The target was a DUF5666 domain-containing protein from unclassified Acidobacteriota.

Target sequence: MRGQLLALAMAVIGATTAAQAHHSFAAFYHESQSTSIEGQVVEFQFRAPHAMLLVSARTPEGRMETYAAEWANPRRLGNQGINKDTLKPGDTVVVTGSPGRTASEYKIHLKGIRRASDGWSWGGGRR

Starting antibody Fv, with heavy (HC) and light (LC) chains each numbered sequentially: VH: EVQLVESGAEVKKPGSSVKVSCKASGDNFRRSTISWVRQAPGQGLEWMGGIIVEFDIPNYAQKFQGRVTITADESTSTAYMELSSLRSEDTAVYYCARAKLVTLATGYVAYVMDVWGQGTTVTVSS VL: QSALTQPASVSGSLGQSVTISCTGSSSDIGRYGYVSWYQQHPGKAPNLMIYDTKRASGVSNRFSGSKSGNTASLTISGLQAEDEADYYCSSSGNNPPFVFGGGTKLTVL

Co-folded model of the target and the binder:
Amino acid sequence: MRGQLLALAMAVIGATTAAQAHHSFAAFYHESQSTSIEGQVVEFQFRAPHAMLLVSARTPEGRMETYAAEWANPRRLGNQGINKDTLKPGDTVVVTGSPGRTASEYKIHLKGIRRASDGWSWGGGRR
Amino acid sequence: EVQLVESGAEVKKPGSSVKVSCKASGDNFRRSTISWVRQAPGQGLEWMGGIIVEFDIPNYAQKFQGRVTITADESTSTAYMELSSLRSEDTAVYYCARAKLVTLATGYVAYVMDVWGQGTTVTVSS
Amino acid sequence: QSALTQPASVSGSLGQSVTISCTGSSSDIGRYGYVSWYQQHPGKAPNLMIYDTKRASGVSNRFSGSKSGNTASLTISGLQAEDEADYYCSSSGNNPPFVFGGGTKLTVL
Repeated sequence: MRGQLLALAMAVIGATTAAQAHHSFAAFYHESQSTSIEGQVVEFQFRAPHAMLLVSARTPEGRMETYAAEWANPRRLGNQGINKDTLKPGDTVVVTGSPGRTASEYKIHLKGIRRASDGWSWGGGRR
Repeated sequence: EVQLVESGAEVKKPGSSVKVSCKASGDNFRRSTISWVRQAPGQGLEWMGGIIVEFDIPNYAQKFQGRVTITADESTSTAYMELSSLRSEDTAVYYCARAKLVTLATGYVAYVMDVWGQGTTVTVSS
Repeated sequence: QSALTQPASVSGSLGQSVTISCTGSSSDIGRYGYVSWYQQHPGKAPNLMIYDTKRASGVSNRFSGSKSGNTASLTISGLQAEDEADYYCSSSGNNPPFVFGGGTKLTVL
């Protein structure tokens, strides 16, 4: 038996202030957790300080919501072959990453992505 | 057509570590998520953690955080679970399972464990 | 509380139907509304039977899943001797991603 898991919201020690932790993902995301969404790209914002990918996907309750997937610095992504045209509105993607600490904001710290049309992907060994 | 074959039974002393392997045959190991679930004698199933192979992202159950390390090697289509600082209560059968994304009627995607390895018995005794 | 609650055992006679329940707290199941069911015979690995309300590939139509509120149910009709096994419900909770119920031993009389 088991799995309890009681209250297994990990106790994440967030020692930094919110303002100073803007570049610290742990302040805004449950970094020990991982979830996946599948949906369509609404917009790909390829600009500093972090590229953002907006994805229309269903919540567990079945509602359509726009998730904001915070990615990485555009210069770093550019060095990996990613540019403003890599993801376009209407592309179907699976995004994997850490959920935001405020569930009603529909945020994910993007750690992996796959484009369904051709299988292009980023994350893990492709960093 | 995916099959998972685990490494053989192990007898370990308290305080040591064990590393169980899980070799996938068939296609799409890269697209797999491999979960590890254990079952102590006479007890229920306990999820330990898993790894999203495509992105090299492990997840660990809180109970095992700090003692378990889960990895995957795409070149051999093999996932590994290493459990350290073994105690007698770690005696169990350790299963690997492929977790697959499915689309629910609501359109939400979720993981289910649709293919299981045969289990690896690990006995921890002095 | 993050555990899924199942009865420890249920029994039924050959040819009858039984239902196994799986109940979570309102904070756990109310968020997800999704349960999978696994069958485990002695000495063997678990086997996926039902995800949400759908049967896994190759599973007899004698097995069906349903849910209402915070309770999911596995119903097995036309009980056969080989249905005698342990049955686990599982859901993805907030943390960790997978949670199992305590299991239900089904005895076929």

All structures and binding outcomes described here were computed, not measured.

Round 1 put serine in place of HC Asp56, in CDR-H2, and computed binding went far down. The aspartate had made no steady contact with the target, yet the variant could not be placed on it reliably. The contacts did not explain the loss, though Asp56 may have helped to shape its loop. The starting sequence remained the working design.

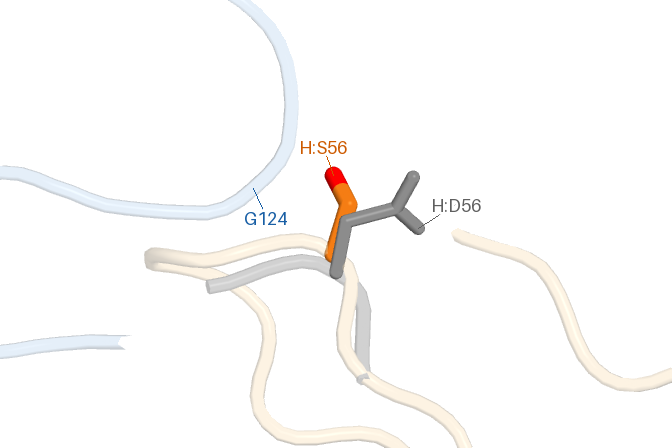
Serine (orange) in place of HC Asp56 (gray), with target Gly124 (blue). These views use one predicted model apiece and draw its polar contacts as dashes; the text goes by what most predictions agree on, which may be fewer bonds.

Round 2 tried serine in place of HC Ile52, also in CDR-H2, and ranked far worse. Isoleucine had rested against target Thr96, whereas the serine variant had no dependable binding geometry. A small polar side chain probably could not fill the same space against the threonine. Ile52 was kept.

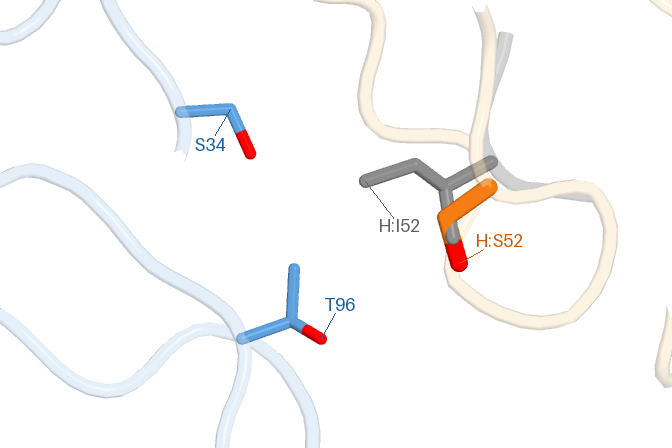
Serine in place of HC Ile52, with target Ser34 and Thr96.

In round 3, with threonine in place of LC Asn95 in CDR-L3, predicted affinity increased. Asparagine had only grazed target Gln33, while threonine hydrogen-bonded to target Thr35 and packed against it. Having both a hydroxyl and a methyl group likely suited it to this strand residue. The mutation entered the working design.

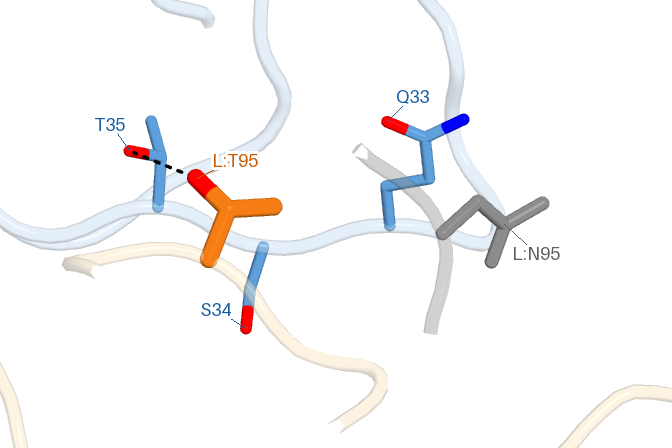
Threonine in place of LC Asn95, with target Gln33, Ser34 and Thr35 and the earlier binder overlaid on the new pose.

Aspartate in place of HC Asn59, in CDR-H2, made round 4 a far poorer predicted binder. The asparagine had formed a hydrogen bond with target Ser34, and no convincing complex emerged after the swap. Aspartate has nearly the same shape, so the likely causes were its charge or the loss of the amide's hydrogen-bond donor. Asn59 stayed.

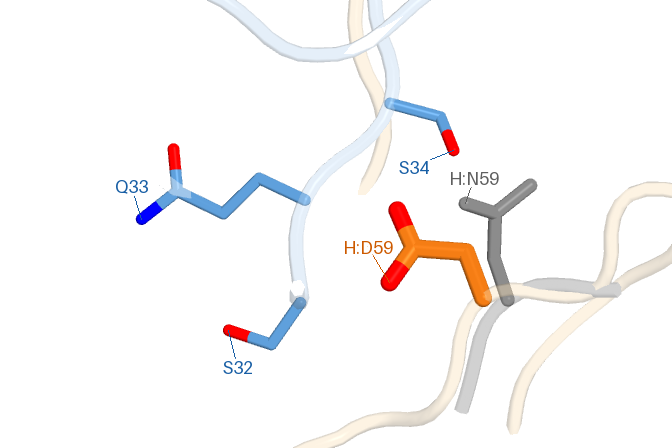
Aspartate in place of HC Asn59, with target Ser32, Gln33 and Ser34.

Round 5, with glutamine in place of HC Glu54 in CDR-H2, was predicted to bind far worse. Glutamate had made a salt bridge with target Arg114, and with the neutral amide the antibody's position became uncertain. Because glutamine keeps the length and can still hydrogen-bond, the charge appeared to be what mattered. The mutation was dropped.

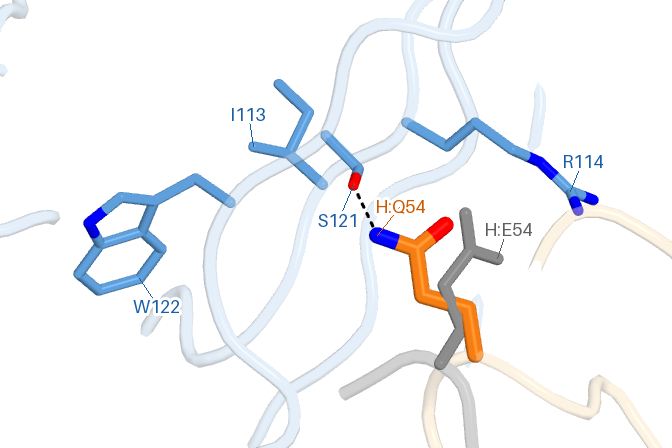
Glutamine in place of HC Glu54, with target Ile113, Arg114, Ser121 and Trp122.

Round 6 combined tyrosine in place of HC Arg31, glutamine in place of HC Gly107 and tyrosine in place of HC Val109, and predicted affinity decreased sharply. Arg31, in CDR-H1, had lain against target Arg114 despite their like charges. In CDR-H3, Gly107 had brushed target Arg58 and Val109 had packed against target Glu38. The variant had no reliable pose. Added bulk in CDR-H3 may have crowded the interface, but no single mutation could be blamed, and none was kept.

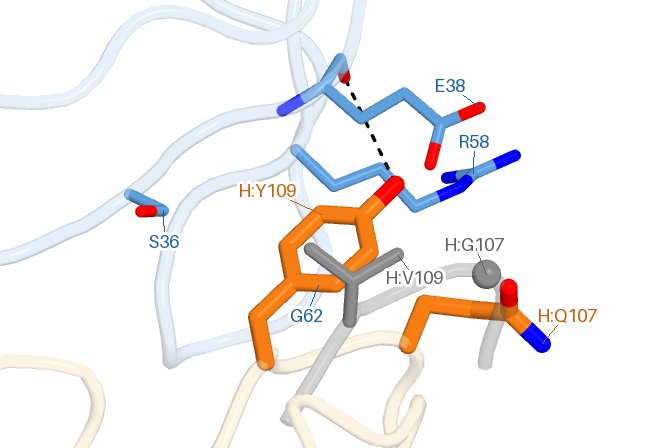
Tyrosine in place of HC Val109 and glutamine in place of HC Gly107, with target Ser36, Glu38, Arg58 and Gly62.

Round 7 put glutamine in place of HC Asp56, asparagine in place of HC Ile57 and lysine in place of HC Val109. It ranked far worse. Asp56 had lacked a lasting target contact, while Ile57 had leaned on target Lys111 and Val109 on target Glu38. How the variant sat was unresolved. Two nonpolar contacts had been traded for polar side chains, but losing Asp56 might have been enough, as in round 1. The working design was unchanged.

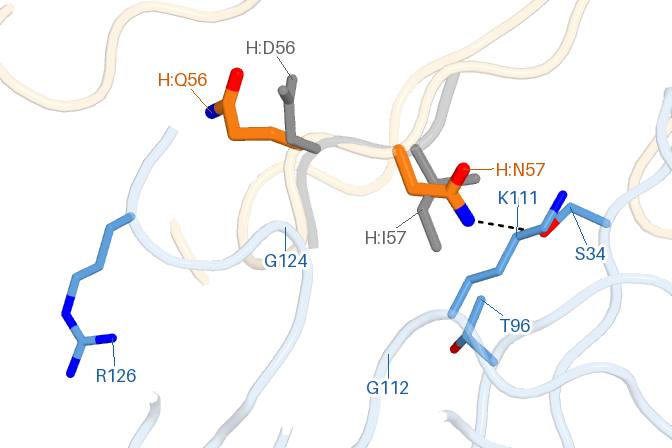
Asparagine in place of HC Ile57 and glutamine in place of HC Asp56, with target residues including Thr96, Lys111 and Gly124.

With serine in place of HC Thr106 in CDR-H3, computed binding went down in round 8. Threonine had only skimmed target Arg58 and Gly62, and serine made a hydrogen bond to Arg58 through its backbone. These contacts did not account for the decline, and Thr106 was retained.

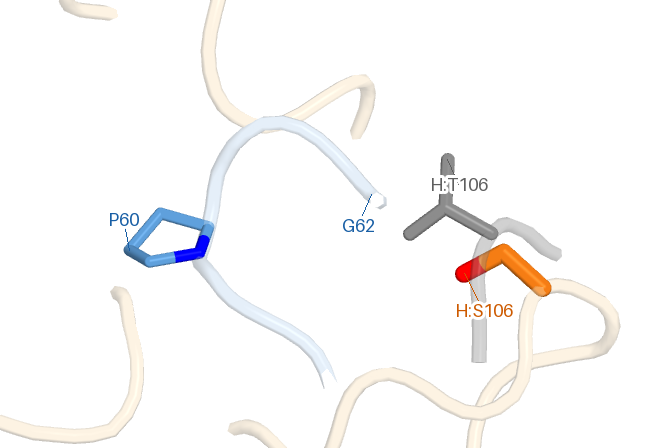
Serine in place of HC Thr106, with target Pro60 and Gly62.

Round 9 introduced proline in place of LC Asn94, in CDR-L3, and gave a poorer predicted binder. Asn94 had hydrogen-bonded to target Thr35 and Ser36 through both its side chain and its backbone. Proline kept only the packing against Ser36, as might be expected of a residue with neither a backbone NH nor a polar side chain. A salt bridge appeared elsewhere, between HC Glu74 and target Arg126, but evidently did not compensate. Asn94 stayed.

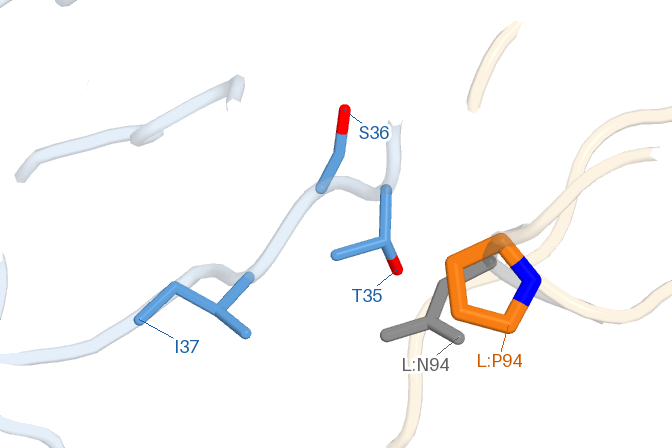
Proline in place of LC Asn94, with target Thr35, Ser36 and Ile37.

Round 10 carried alanine in place of HC Phe55, asparagine in place of HC Gly107 and glutamine in place of LC Pro96, and was predicted to bind much worse. The Phe55 ring, in CDR-H2, had nestled against target Thr96, Gly112, Ile113, Trp122 and Gly123. HC Gly107 and LC Pro96 had made only glancing contact with target Arg58 and Ser34, respectively. No trustworthy complex was obtained. Removal of the ring was the likeliest cause, although this round did not isolate it. All three mutations were discarded.

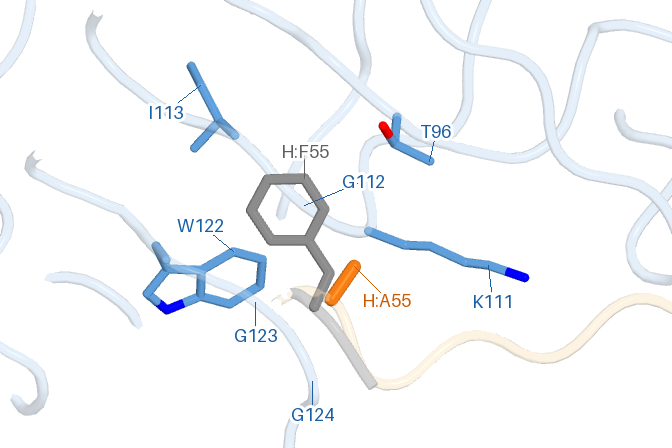
Alanine in place of HC Phe55, overlaid on the earlier pose, with target residues including Thr96, Ile113 and Trp122.

Phenylalanine in place of HC Tyr111, in CDR-H3, ranked better in round 11. Tyrosine had packed against target Ser36 and hydrogen-bonded to it, and phenylalanine kept the packing alone. The ring therefore seemed sufficient here, though the contacts did not show why removing the hydroxyl helped. Phe111 joined LC Thr95 in the working design.

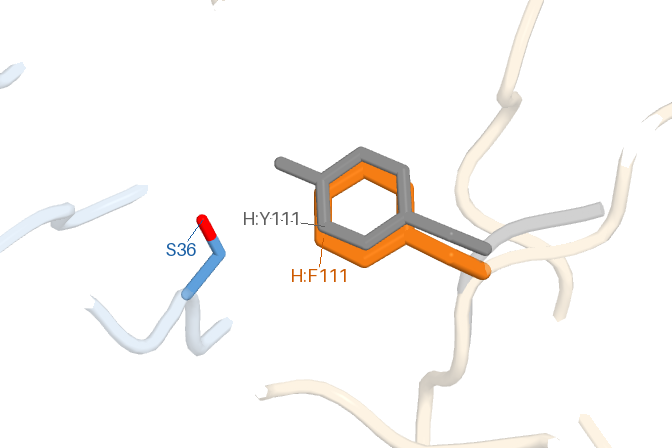
Phenylalanine in place of HC Tyr111, with target Ser36.

Round 12 altered CDR-H3 with valine in place of HC Thr106, asparagine in place of HC Tyr108 and isoleucine in place of HC Val109. Computed binding went down steeply. Position 106 remained at the fringe, near target Arg58. The Tyr108 ring had covered target Arg58, Thr59 and Pro60, whereas asparagine hydrogen-bonded to the backbone of the latter two. Ile109 extended the valine's packing from target Glu38 to Ser36 and Ile37, while HC Glu54 lost its packing against target Arg114. The new contacts may not have repaid the lost packing, but the individual effects could not be separated. The set was rejected.

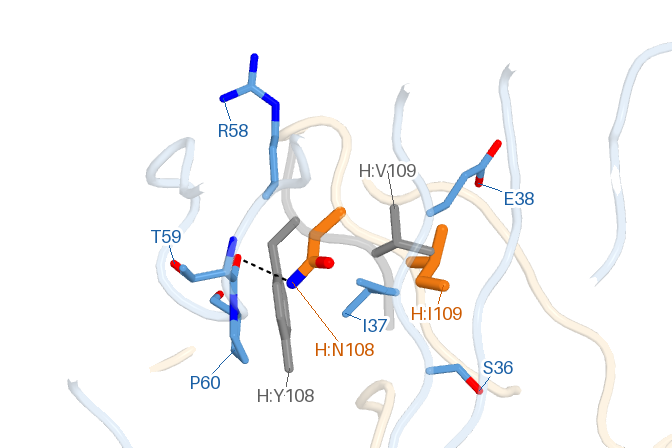
Asparagine in place of HC Tyr108 and isoleucine in place of HC Val109, with target Ser36 to Glu38 and Arg58 to Pro60.

In round 13, serine in place of LC Asn94 decreased predicted affinity. Serine made the same kinds of hydrogen bond to target Thr35 and Ser36 and still packed against Ser36, so the contacts left the difference unexplained. Asparagine, now ranked above both proline and serine, was kept.

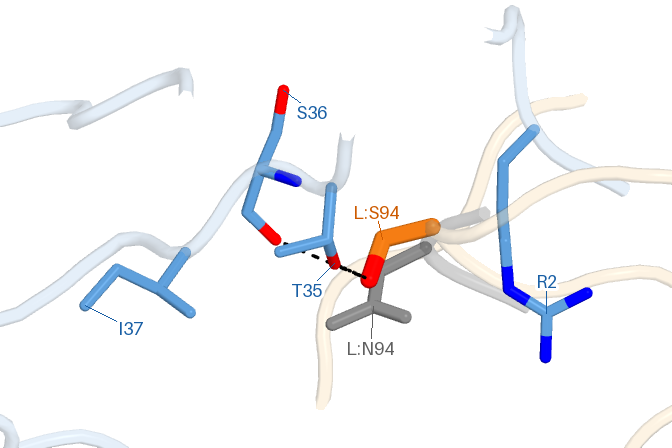
Serine in place of LC Asn94, with target residues including Thr35, Ser36 and Ile37.

Round 14 tested asparagine in place of HC Phe55 and produced a far poorer predicted binder. Phenylalanine had covered the target patch around Thr96, Ile113 and Trp122, and with asparagine the antibody found no well-defined position. A smaller, polar amide was presumably no substitute for a broad nonpolar face. Phe55 remained.

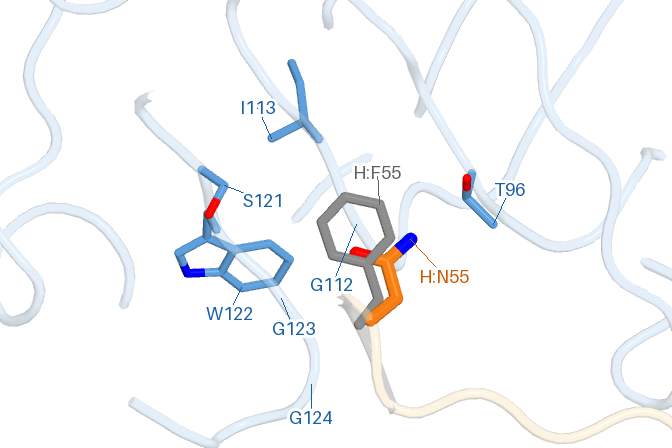
Asparagine in place of HC Phe55, overlaid on the earlier pose, with target residues including Thr96, Ile113 and Trp122.

Tryptophan in place of HC Glu54 ranked far worse in round 15. In the working design, glutamate had packed against target Arg114, formed a salt bridge with it and hydrogen-bonded to target Ser121. The variant's placement was unreliable. Bulk may have contributed, but glutamine had also fared badly, which pointed to the missing carboxylate as the shared cause. Glu54 was retained.

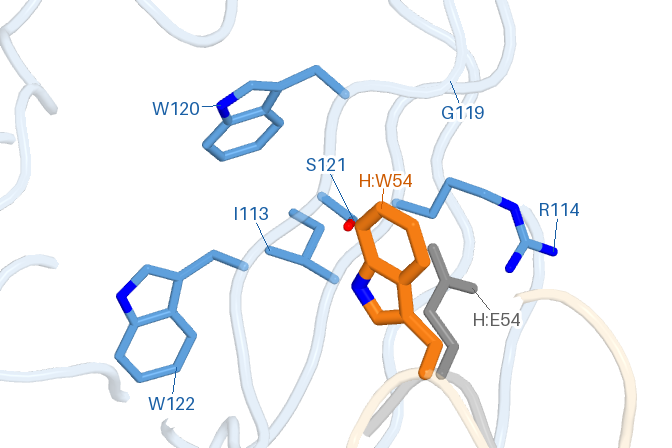
Tryptophan in place of HC Glu54, overlaid on the earlier pose, with target residues including Arg114 and Ser121.

Round 16 brought together tyrosine in place of HC Phe111, glutamate in place of LC Tyr32 and serine in place of LC Gly93, and computed binding went up. Tyr111 regained its hydrogen bond to target Ser36. In CDR-L1, Tyr32 had packed against target Pro60 and Glu61, while glutamate touched only Glu61. Position 93, in CDR-L3, had no steady target contact before or after. Reduced packing and neighbouring acids offered no obvious reason for a gain. Round 11 had favored phenylalanine at HC 111, which suggested that the benefit came from the LC mutations, but neither was tested alone. All three were carried forward.

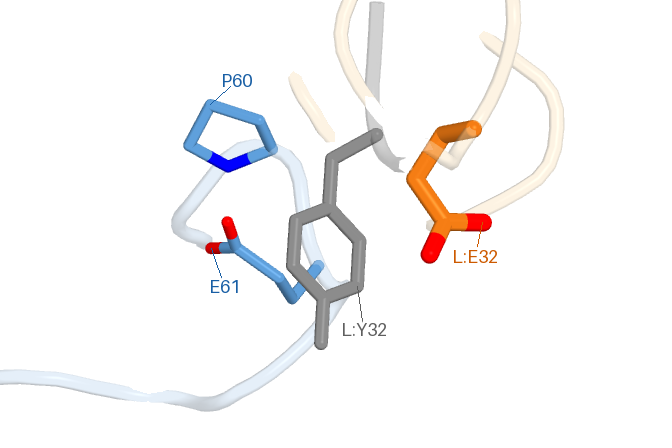
Glutamate in place of LC Tyr32, with target Pro60 and Glu61.

Round 17 put alanine in place of HC Phe55, this time by itself, and predicted affinity decreased greatly. Without the ring that had lain over target Thr96, Gly112, Ile113, Trp122 and Gly123, the complex could not be modelled with confidence. Nonpolar alanine and polar asparagine had both fared badly, so the site appeared to need the ring's size. The mutation was not kept.

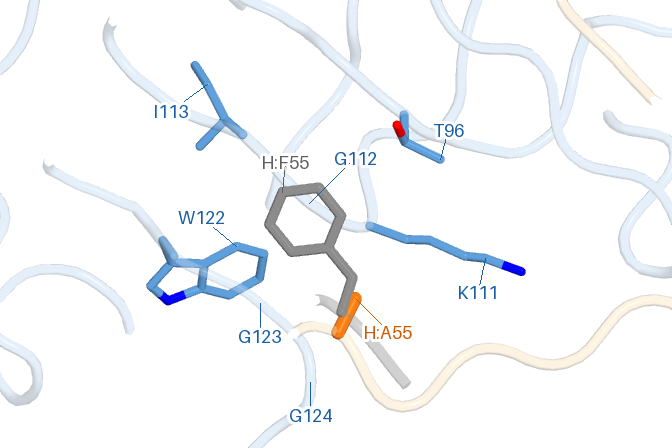
Alanine in place of HC Phe55, overlaid on the earlier pose, with target residues including Gly112, Ile113, Trp122 and Gly123.

The best design overall was that of round 16, which had a confidently modelled interface and was predicted to bind far better than the start. It carried glutamate in place of LC Tyr32, serine in place of LC Gly93 and threonine in place of LC Asn95, with the HC back at its starting sequence.

Final sequence: VH: EVQLVESGAEVKKPGSSVKVSCKASGDNFRRSTISWVRQAPGQGLEWMGGIIVEFDIPNYAQKFQGRVTITADESTSTAYMELSSLRSEDTAVYYCARAKLVTLATGYVAYVMDVWGQGTTVTVSS VL: QSALTQPASVSGSLGQSVTISCTGSSSDIGREGYVSWYQQHPGKAPNLMIYDTKRASGVSNRFSGSKSGNTASLTISGLQAEDEADYYCSSSSNTPPFVFGGGTKLTVL

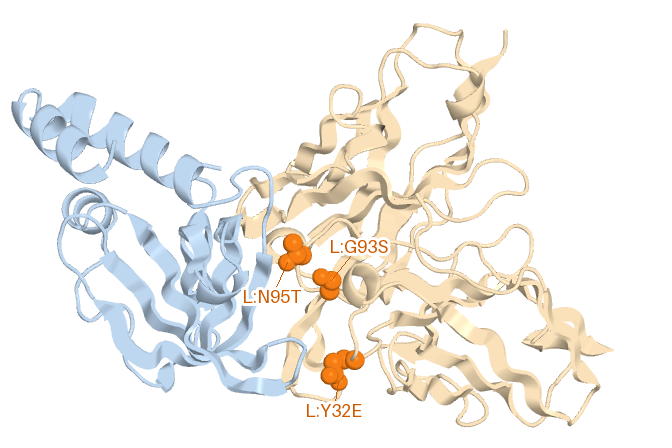
The whole final complex, with the target in pale blue, the binder in pale orange and side chains that differ from the start as orange spheres.

Against this target, the predictions favored an interface anchored by CDR-H2: an aromatic ring at HC 55 for the patch around target Ile113 and Trp122, a carboxylate at HC 54 for target Arg114, and a neutral amide at HC 59 for target Ser34. HC Ile52 and Asp56 were both strongly preferred to serine, despite making little or no direct contact. Along the target strand at Thr35 and Ser36, the preferred partners were asparagine at LC 94, threonine at LC 95 and an aromatic ring at HC 111. LC Glu32 and Ser93 were supported only in combination with HC Tyr111. In CDR-H3, threonine ranked above serine at HC 106, while the case for keeping HC Tyr108 on target Pro60 and HC Val109 on target Glu38 rested on grouped mutations.

The changes to avoid, by these predictions, were shrinking HC Phe55, removing the charge of HC Glu54, making HC 59 acidic and interrupting the hydrogen bonds of LC 94 with proline. An extra modelled hydrogen bond was not in itself a sign of better predicted binding.